# Nanobody mutations against a LytR/AlgR family regulator

The target is a LytR/AlgR family response regulator transcription factor from Perlabentimonas gracilis.

Target sequence: MTLYNRKLQVPFRGKSRLLPLDEILYACWKDGKTIIHAKEIDGLWLAKPLKEVEETLVPLGFARVNHSTLVNLNHVTKLQGHPERYVLVSGTHRIDVSQRKYPHIRQLLTQR

Starting nanobody, numbered sequentially along the chain: QVQLVESGGGLVQAGGSLRLACIASGRTSSIDFMAWFRQAPGKEREFVAAISWSGSTTYYGESVKGRFTISRDNAKNTVYLQMNRLKPEDTAVYFCAATDAEGGVLGEPESYDFWGQGTQVTVSS

Here is the predicted structure of the unmutated complex.
Amino acid sequence: MTLYNRKLQVPFRGKSRLLPLDEILYACWKDGKTIIHAKEIDGLWLAKPLKEVEETLVPLGFARVNHSTLVNLNHVTKLQGHPERYVLVSGTHRIDVSQRKYPHIRQLLTQR
Amino acid sequence: QVQLVESGGGLVQAGGSLRLACIASGRTSSIDFMAWFRQAPGKEREFVAAISWSGSTTYYGESVKGRFTISRDNAKNTVYLQMNRLKPEDTAVYFCAATDAEGGVLGEPESYDFWGQGTQVTVSS
Repeated sequence: MTLYNRKLQVPFRGKSRLLPLDEILYACWKDGKTIIHAKEIDGLWLAKPLKEVEETLVPLGFARVNHSTLVNLNHVTKLQGHPERYVLVSGTHRIDVSQRKYPHIRQLLTQR
Repeated sequence: QVQLVESGGGLVQAGGSLRLACIASGRTSSIDFMAWFRQAPGKEREFVAAISWSGSTTYYGESVKGRFTISRDNAKNTVYLQMNRLKPEDTAVYFCAATDAEGGVLGEPESYDFWGQGTQVTVSS
């Protein structure tokens, strides 16, 4: 996976597709695949490990929030710590934050 | 190869419910996702819902969220579409589709290699 002019190049049926980074809301590991959830494209799947996607995107404002989900922090609209730990992405997507990850995520979101 | 057969279409009054089924046969072990699309006369196919082969991941088109539920039963070769609070705008031929590709977009027909013949759903006012 590579970056071109703030777009992520993703493999797609032996070809490639350019996905603007700002379009990406979160990515998750399910059923042996990485599923990318984007503003204009929902349900883009890749036969790639989430760790590979994470290594590419974490330097660009993404963070792993639990064992299966990588979130674009630029789209987080709320962080909740009690009674349950979660983030809201784009105001609508509730994504759990693991207990182990929560202090780091809180630091990233509140550090200014 | 994979064969897909839809059933459960028919005529229903607005506000009613209908349950579609899609039975997959053949080389089903390679299927990653199954989906429902629909096509009204004079329109292009519209994504309705998709489900992963394991059943743990589901996706819905915006026009059906909250009204339709895609699921698998105890027989893993069958996918269902429960359609509640049906509207005349839901009138269409409903197609079952499947893909074994290593990547794609669930809402795009180009991502699916296998298609059923379709089943007609008609919602009267």

All structures and binding outcomes here are computer predictions, not measurements.

## Glycine 103 to proline

How does this mutant fare against the parent sequence, the best design so far? It is predicted to fare far worse, with no reliable bound structure. Gly103, in the binder's CDR3 loop, only grazes target Phe12, Arg13 and Trp45. Proline's ring restricts the backbone and may block the shape this loop needs.

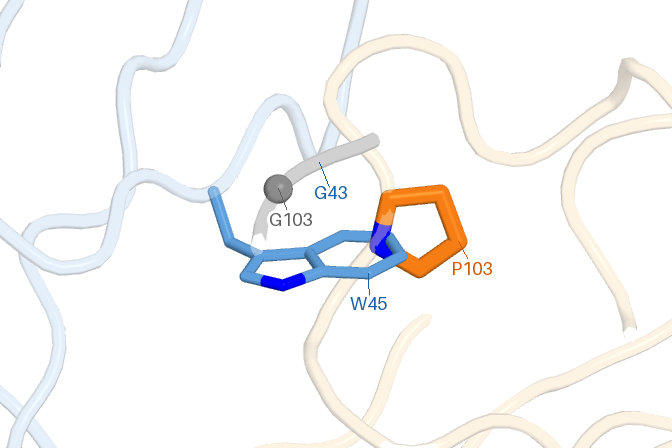
Glycine 103 to proline, overlaid on the parent's pose near target Gly43 and Trp45, with the old residue gray, the new one orange and the target blue. In every panel, a dashed line is a polar contact in that particular model; the text goes by what most predictions agree on, which may be fewer bonds.

## Glycine 104 to proline

Does this mutation compromise binding? Yes, severely, according to the prediction. Gly104 in CDR3 makes a backbone-to-backbone hydrogen bond with Trp45, on a target strand, and the mutant finds no dependable placement. Proline adds bulk and lacks an amide hydrogen, and either could upset such close pairing.

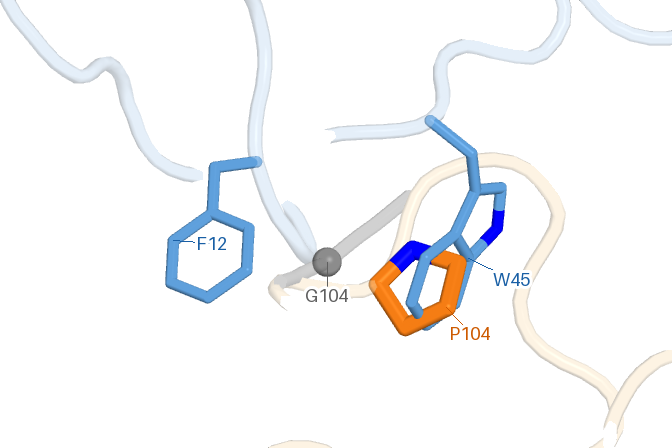
Glycine 104 to proline, overlaid on the parent's pose near target Phe12 and Trp45.

## Glycine 107 to alanine

Is this mutant a stronger or weaker binder than the parent sequence? Neither; it is predicted to be about on par. Gly107 in CDR3 brushes Asp42 in a target loop, and alanine rests against it. A methyl group beside a charged residue probably offers little, and the parent keeps glycine.

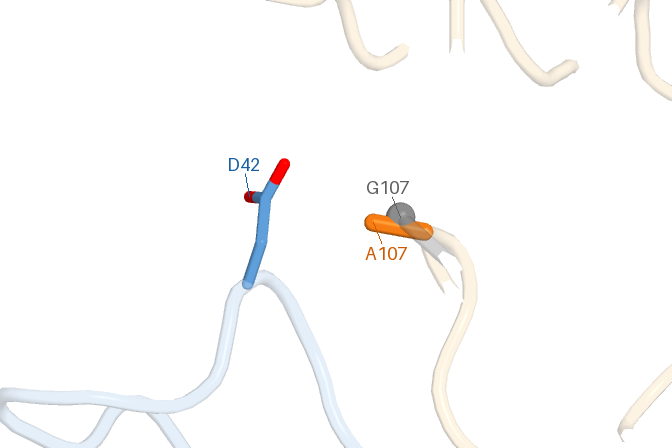
Glycine 107 to alanine, beside target Asp42.

## Leucine 106 to lysine

Would you keep this mutant or drop it? Drop it; predicted binding suffers badly. Leu106 in CDR3 hydrogen-bonds backbone to backbone with target Gly43 and lies against Gly43 and Trp45. With lysine, no convincing complex forms, which suggests that this nonpolar patch rejects a charged side chain.

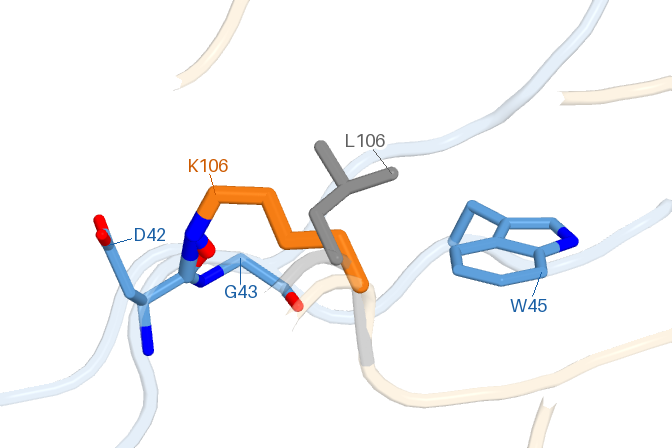
Leucine 106 to lysine, with target Asp42, Gly43 and Trp45.

## Valine 105 to methionine

How does this mutant compare with the parent sequence? It fares much worse in the model, which cannot place it reliably. Val105 in CDR3 nestles against target Ile41 and Leu44. Methionine is also hydrophobic, but longer and unbranched, so shape probably matters here as well as chemistry.

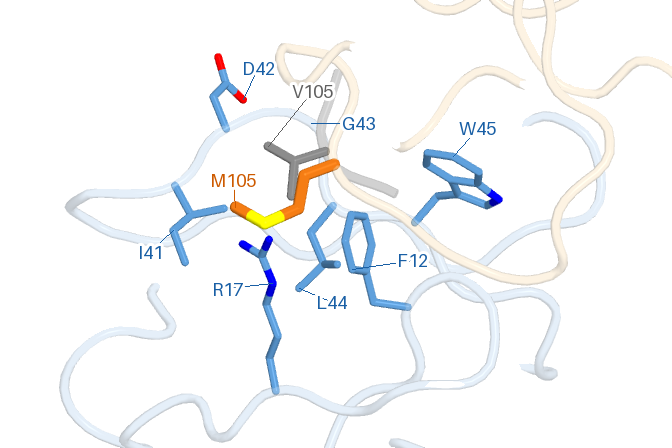
Valine 105 to methionine, near target Phe12, Ile41 and Leu44.

## Valine 105 to glycine

Is binding compromised by this mutation? Yes, predicted binding falls sharply, and the bound arrangement is uncertain. Glycine removes the side chain that meets target Ile41 and Leu44 and loosens the backbone. Together with methionine, this suggests a need for a compact hydrophobic group.

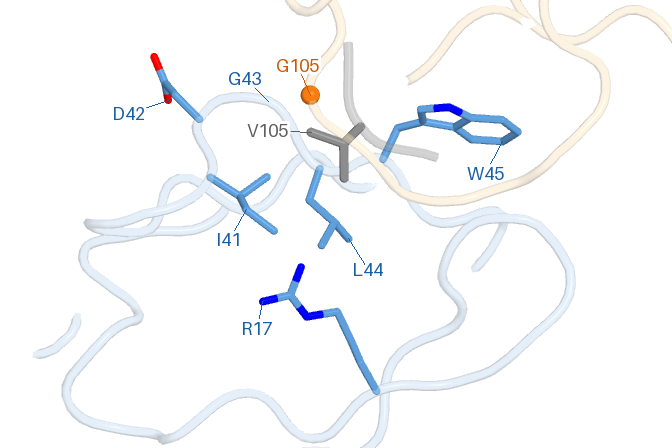
Valine 105 to glycine, near target Ile41 and Leu44.

## Glycine 103 to aspartate

Does this mutant bind more strongly or more weakly than the parent sequence? More strongly, by prediction, and it becomes the new parent. Where glycine hardly reaches the target, Asp103 sits against Pro11, Phe12 and Leu46 and hydrogen-bonds to the backbone of Arg13. A short polar side chain seems to fill the space and find a partner without proline's rigidity.

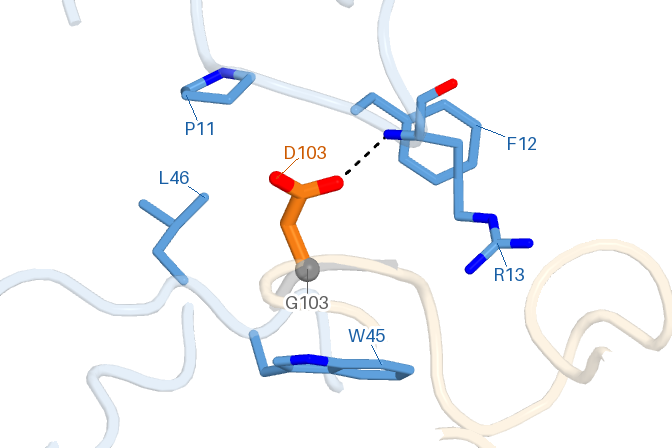
Glycine 103 to aspartate, with target Pro11, Phe12, Arg13 and Leu46.

## Leucine 106 to isoleucine

Should this mutant be kept or dropped? Keep it; predicted binding improves, and Ile106 joins the parent sequence. Like leucine, it bonds to the backbone of target Gly43 and lies against Gly43 and Trp45. Binder Glu110 also gains a backbone hydrogen bond to target Arg13. Contacts at 106 itself do not explain the gain, though isoleucine's branching near the backbone may favor an extended conformation while preserving nonpolar packing.

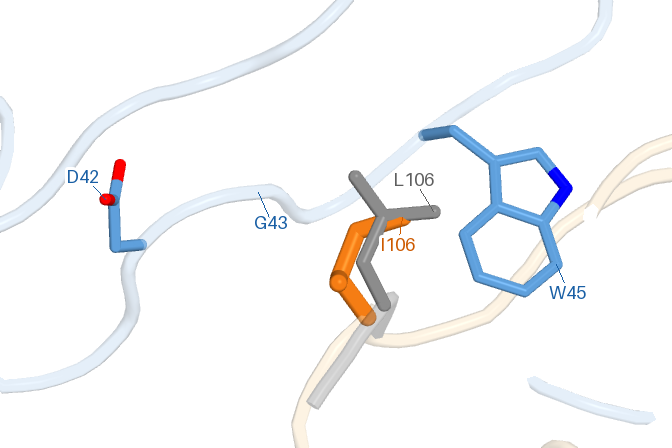
Leucine 106 to isoleucine, with target Asp42, Gly43 and Trp45.

## Serine 56 to arginine and aspartate 103 to tyrosine

How does this double mutant fare against the parent sequence? Far worse, the model predicts. In CDR2, Ser56 hydrogen-bonds to target Asp31, which Arg56 only skims despite its opposite charge. Tyr103 meets target Val10, Pro11 and Leu46 but gives up Phe12 and the bond to Arg13. Binder Val105 loses touch with Phe12 too. Both mutations remove a hydrogen bond, and this mutant cannot apportion the blame.

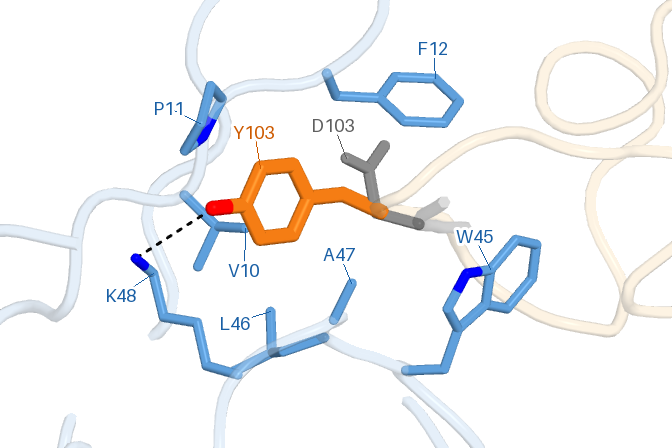
Aspartate 103 to tyrosine in the double mutant, near target Val10, Pro11, Phe12 and Leu46.

## Aspartate 32 to tyrosine and threonine 57 to glutamine

Do these mutations compromise binding? They don't; they strengthen it in the model, and both enter the parent sequence. In CDR1, Tyr32 gives up aspartate's salt bridge with target Lys33 but lies against both Lys33 and Trp45. In CDR2, Gln57 retains threonine's contact with target Lys30 and hydrogen bond to Asp31. Binder Tyr59 gains contact with target Asp42, while binder Phe33 leaves Lys33. Wider aromatic packing may help, but neither mutation is tested alone.

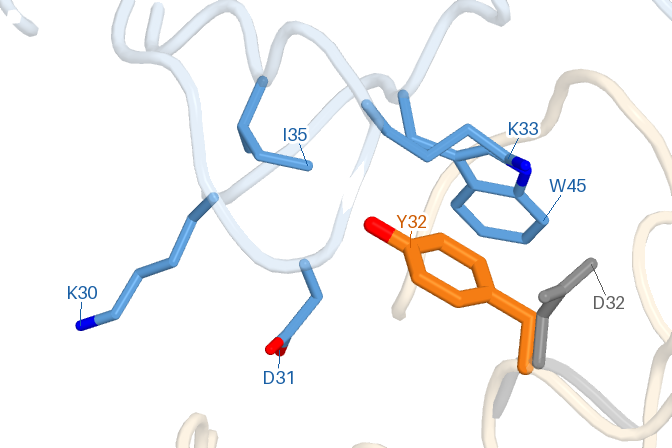
Aspartate 32 to tyrosine in the double mutant, near target Lys33 and Trp45.

## Valine 105 to asparagine

Is this mutant stronger or weaker than the parent sequence? Weaker, in predicted binding. Val105 now touches target Phe12, Ile41 and Leu44, whereas asparagine holds only Phe12. Binder Tyr59 also loses target Asp42. Asparagine is close to valine in size, but its polar amide is probably a poor match for these hydrophobic neighbors.

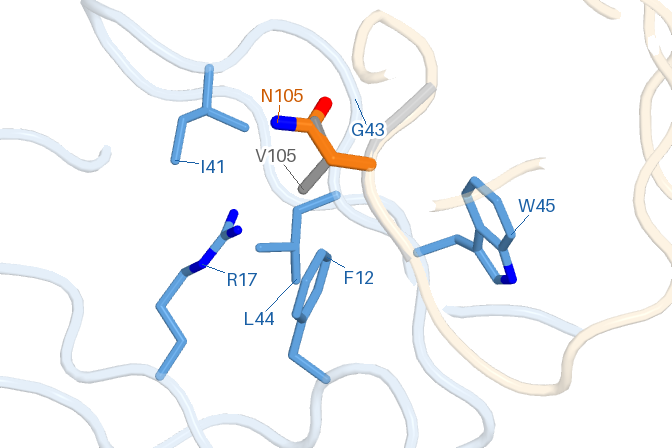
Valine 105 to asparagine, with target Phe12, Ile41 and Leu44.

## Phenylalanine 33 to valine and alanine 101 to valine

Would you keep this pair or drop it? Drop it; modelled binding suffers greatly. Phe33 in CDR1 leans on target Trp45, while Val33 has no lasting target contact. In CDR3, Val101 keeps alanine's backbone hydrogen bond to Trp45 and adds contact with target Arg13. Binder Glu102 and Ser111 gain backbone hydrogen bonds to Trp45 and Arg13 respectively, but Gln57 loses its bond to target Asp31. The missing aromatic ring is a plausible cause, although the two mutations are not separated.

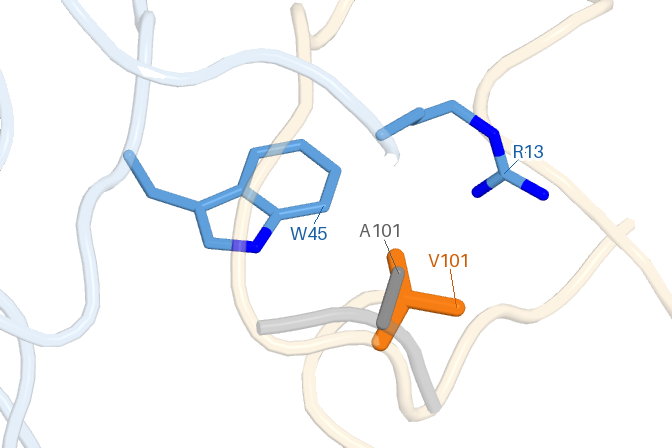
Alanine 101 to valine in the double mutant, with target Arg13 and Trp45.

## Glycine 104 to asparagine

How does this mutant do relative to the parent sequence? It is predicted to do far worse, with no trustworthy docked structure. Unlike proline, asparagine retains an amide hydrogen, so it could in principle preserve glycine's backbone bond with target Trp45. The position may therefore lack room for a side chain, or need backbone angles that glycine adopts most easily.

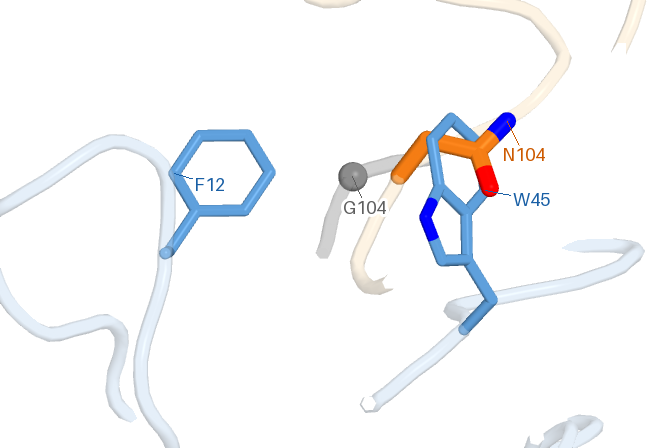
Glycine 104 to asparagine, overlaid on the parent's pose near target Phe12 and Trp45.

## Tyrosine 32 to arginine and glycine 104 to tyrosine

Does this pair compromise binding? Yes, heavily, in a prediction that settles on no clear complex. Arginine replaces the ring lying against target Lys33 and Trp45 and could bring a positive charge near that lysine. Tyr104 adds bulk where the binder's backbone pairs with Trp45. The other mutations at 104 make it a likely culprit, but the effect of Arg32 remains unknown.

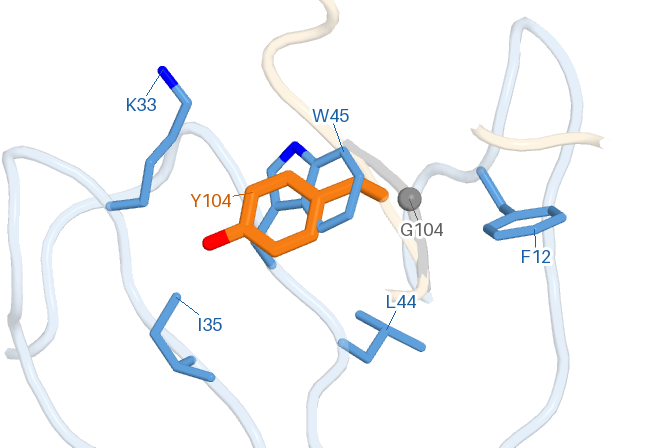
Glycine 104 to tyrosine in the double mutant, overlaid on the parent's pose near target Phe12, Leu44 and Trp45.

## Serine 56 to glycine

Is this a stronger or weaker binder than the parent sequence? Weaker, the model predicts. Serine's hydrogen bond to target Asp31 disappears, and Gly56 makes no consistent contact. Binder Gly55 picks up a backbone bond to Asp31, but Gln57 loses its own, and Tyr59 parts from target Asp42. The small hydroxyl side chain appears to help organize CDR2 around Asp31.

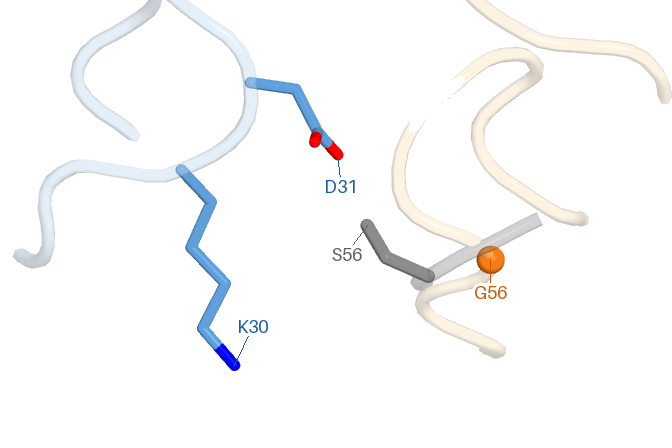
Serine 56 to glycine, with target Lys30 and Asp31.

## Serine 52 to glutamate

Is this mutant one to keep or to drop? Drop it; predicted binding takes a large loss. Ser52 in CDR2 hydrogen-bonds to target Asp31. Glutamate reaches target Lys30 and Lys33 but places a negative charge close to Asp31, and binder Ser56 and Gln57 lose their bonds to it as well. Binder Phe33 regains target Lys33, while Tyr32 loses Trp45. Charge repulsion probably breaks up the hydrogen-bond cluster.

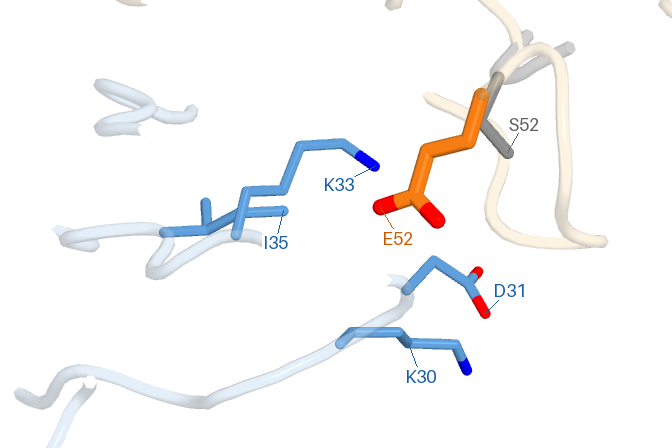
Serine 52 to glutamate, with target Lys30, Asp31 and Lys33.

## Aspartate 113 to phenylalanine

How does this mutant fare beside the parent sequence? It fares worse in the prediction. Asp113, late in CDR3, forms a salt bridge with Arg13 in a target loop. Phenylalanine makes no stable contact in its place, so the lost charge pair is the likely cost.

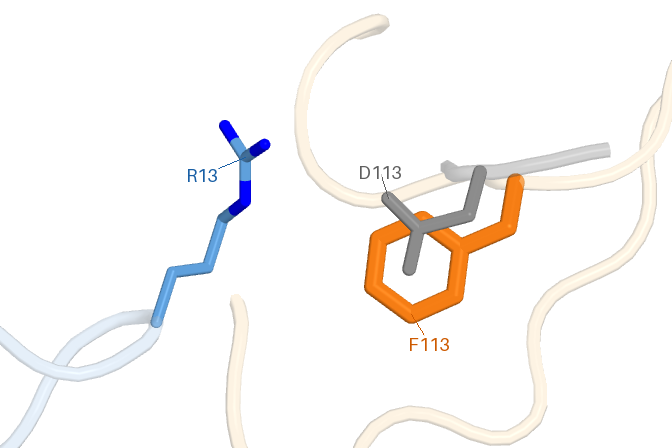
Aspartate 113 to phenylalanine, with target Arg13.

## Aspartate 103 to tyrosine

Does this mutation compromise binding on its own? Yes, predicted binding drops steeply, leaving no credible bound structure. Asp103 fits against target Pro11, Phe12 and Leu46 while bonding to the Arg13 backbone, and tyrosine is probably too large to do the same. It could thus account for the earlier loss alongside Arg56, though the parent has since changed.

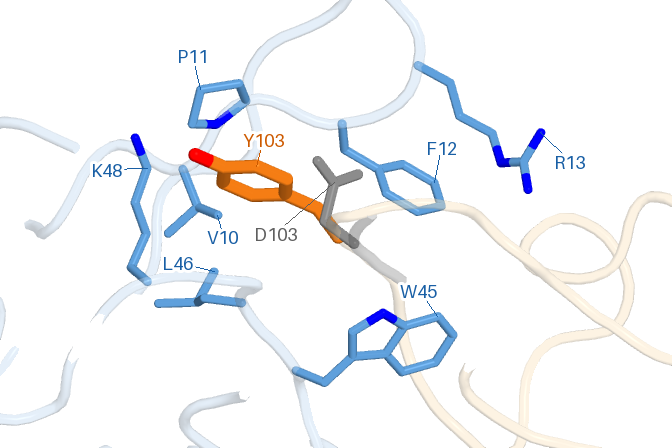
Aspartate 103 to tyrosine, near target Pro11, Phe12, Arg13 and Leu46.

## What the predictions favor

The best design carries aspartate 32 to tyrosine, threonine 57 to glutamine, glycine 103 to aspartate and leucine 106 to isoleucine. It is predicted to bind far better than the starting nanobody, with a confidently modelled interface.

Final sequence: QVQLVESGGGLVQAGGSLRLACIASGRTSSIYFMAWFRQAPGKEREFVAAISWSGSQTYYGESVKGRFTISRDNAKNTVYLQMNRLKPEDTAVYFCAATDAEDGVIGEPESYDFWGQGTQVTVSS

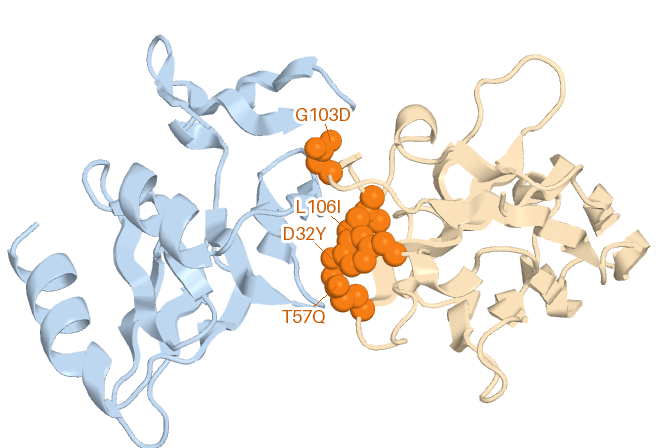
The final complex, with the target pale blue, the binder pale orange and the side chains that differ from the start as orange spheres.

The predictions favor a CDR3 whose backbone pairs with the target from Gly43 to Ala47, through binder positions 101, 102, 104 and 106. Within that stretch, they prefer short, polar aspartate at 103, glycine at 104, and branched hydrophobic residues at 105 and 106. Valine at 105 meets target Phe12, Ile41 and Leu44, and isoleucine at 106 covers Gly43 and Trp45.

Around this core, the best model sets aromatic Tyr32 and Phe33 against target Trp45, although neither is tested singly. Neutral hydrogen-bond donors at binder positions 52, 54, 56 and 57 surround target Asp31. Acidic residues pair with the target's positive charges: Asp113 with Arg13, and the untested Glu102 and Glu108 with Lys33 and Arg17.

The predictions argue against proline or a bulky ring at 103, replacing Gly104, and a longer, polar or missing side chain at 105. They also disfavor lysine at 106, a negative charge at 52, and giving up the hydroxyl at 56 or the salt bridge at 113.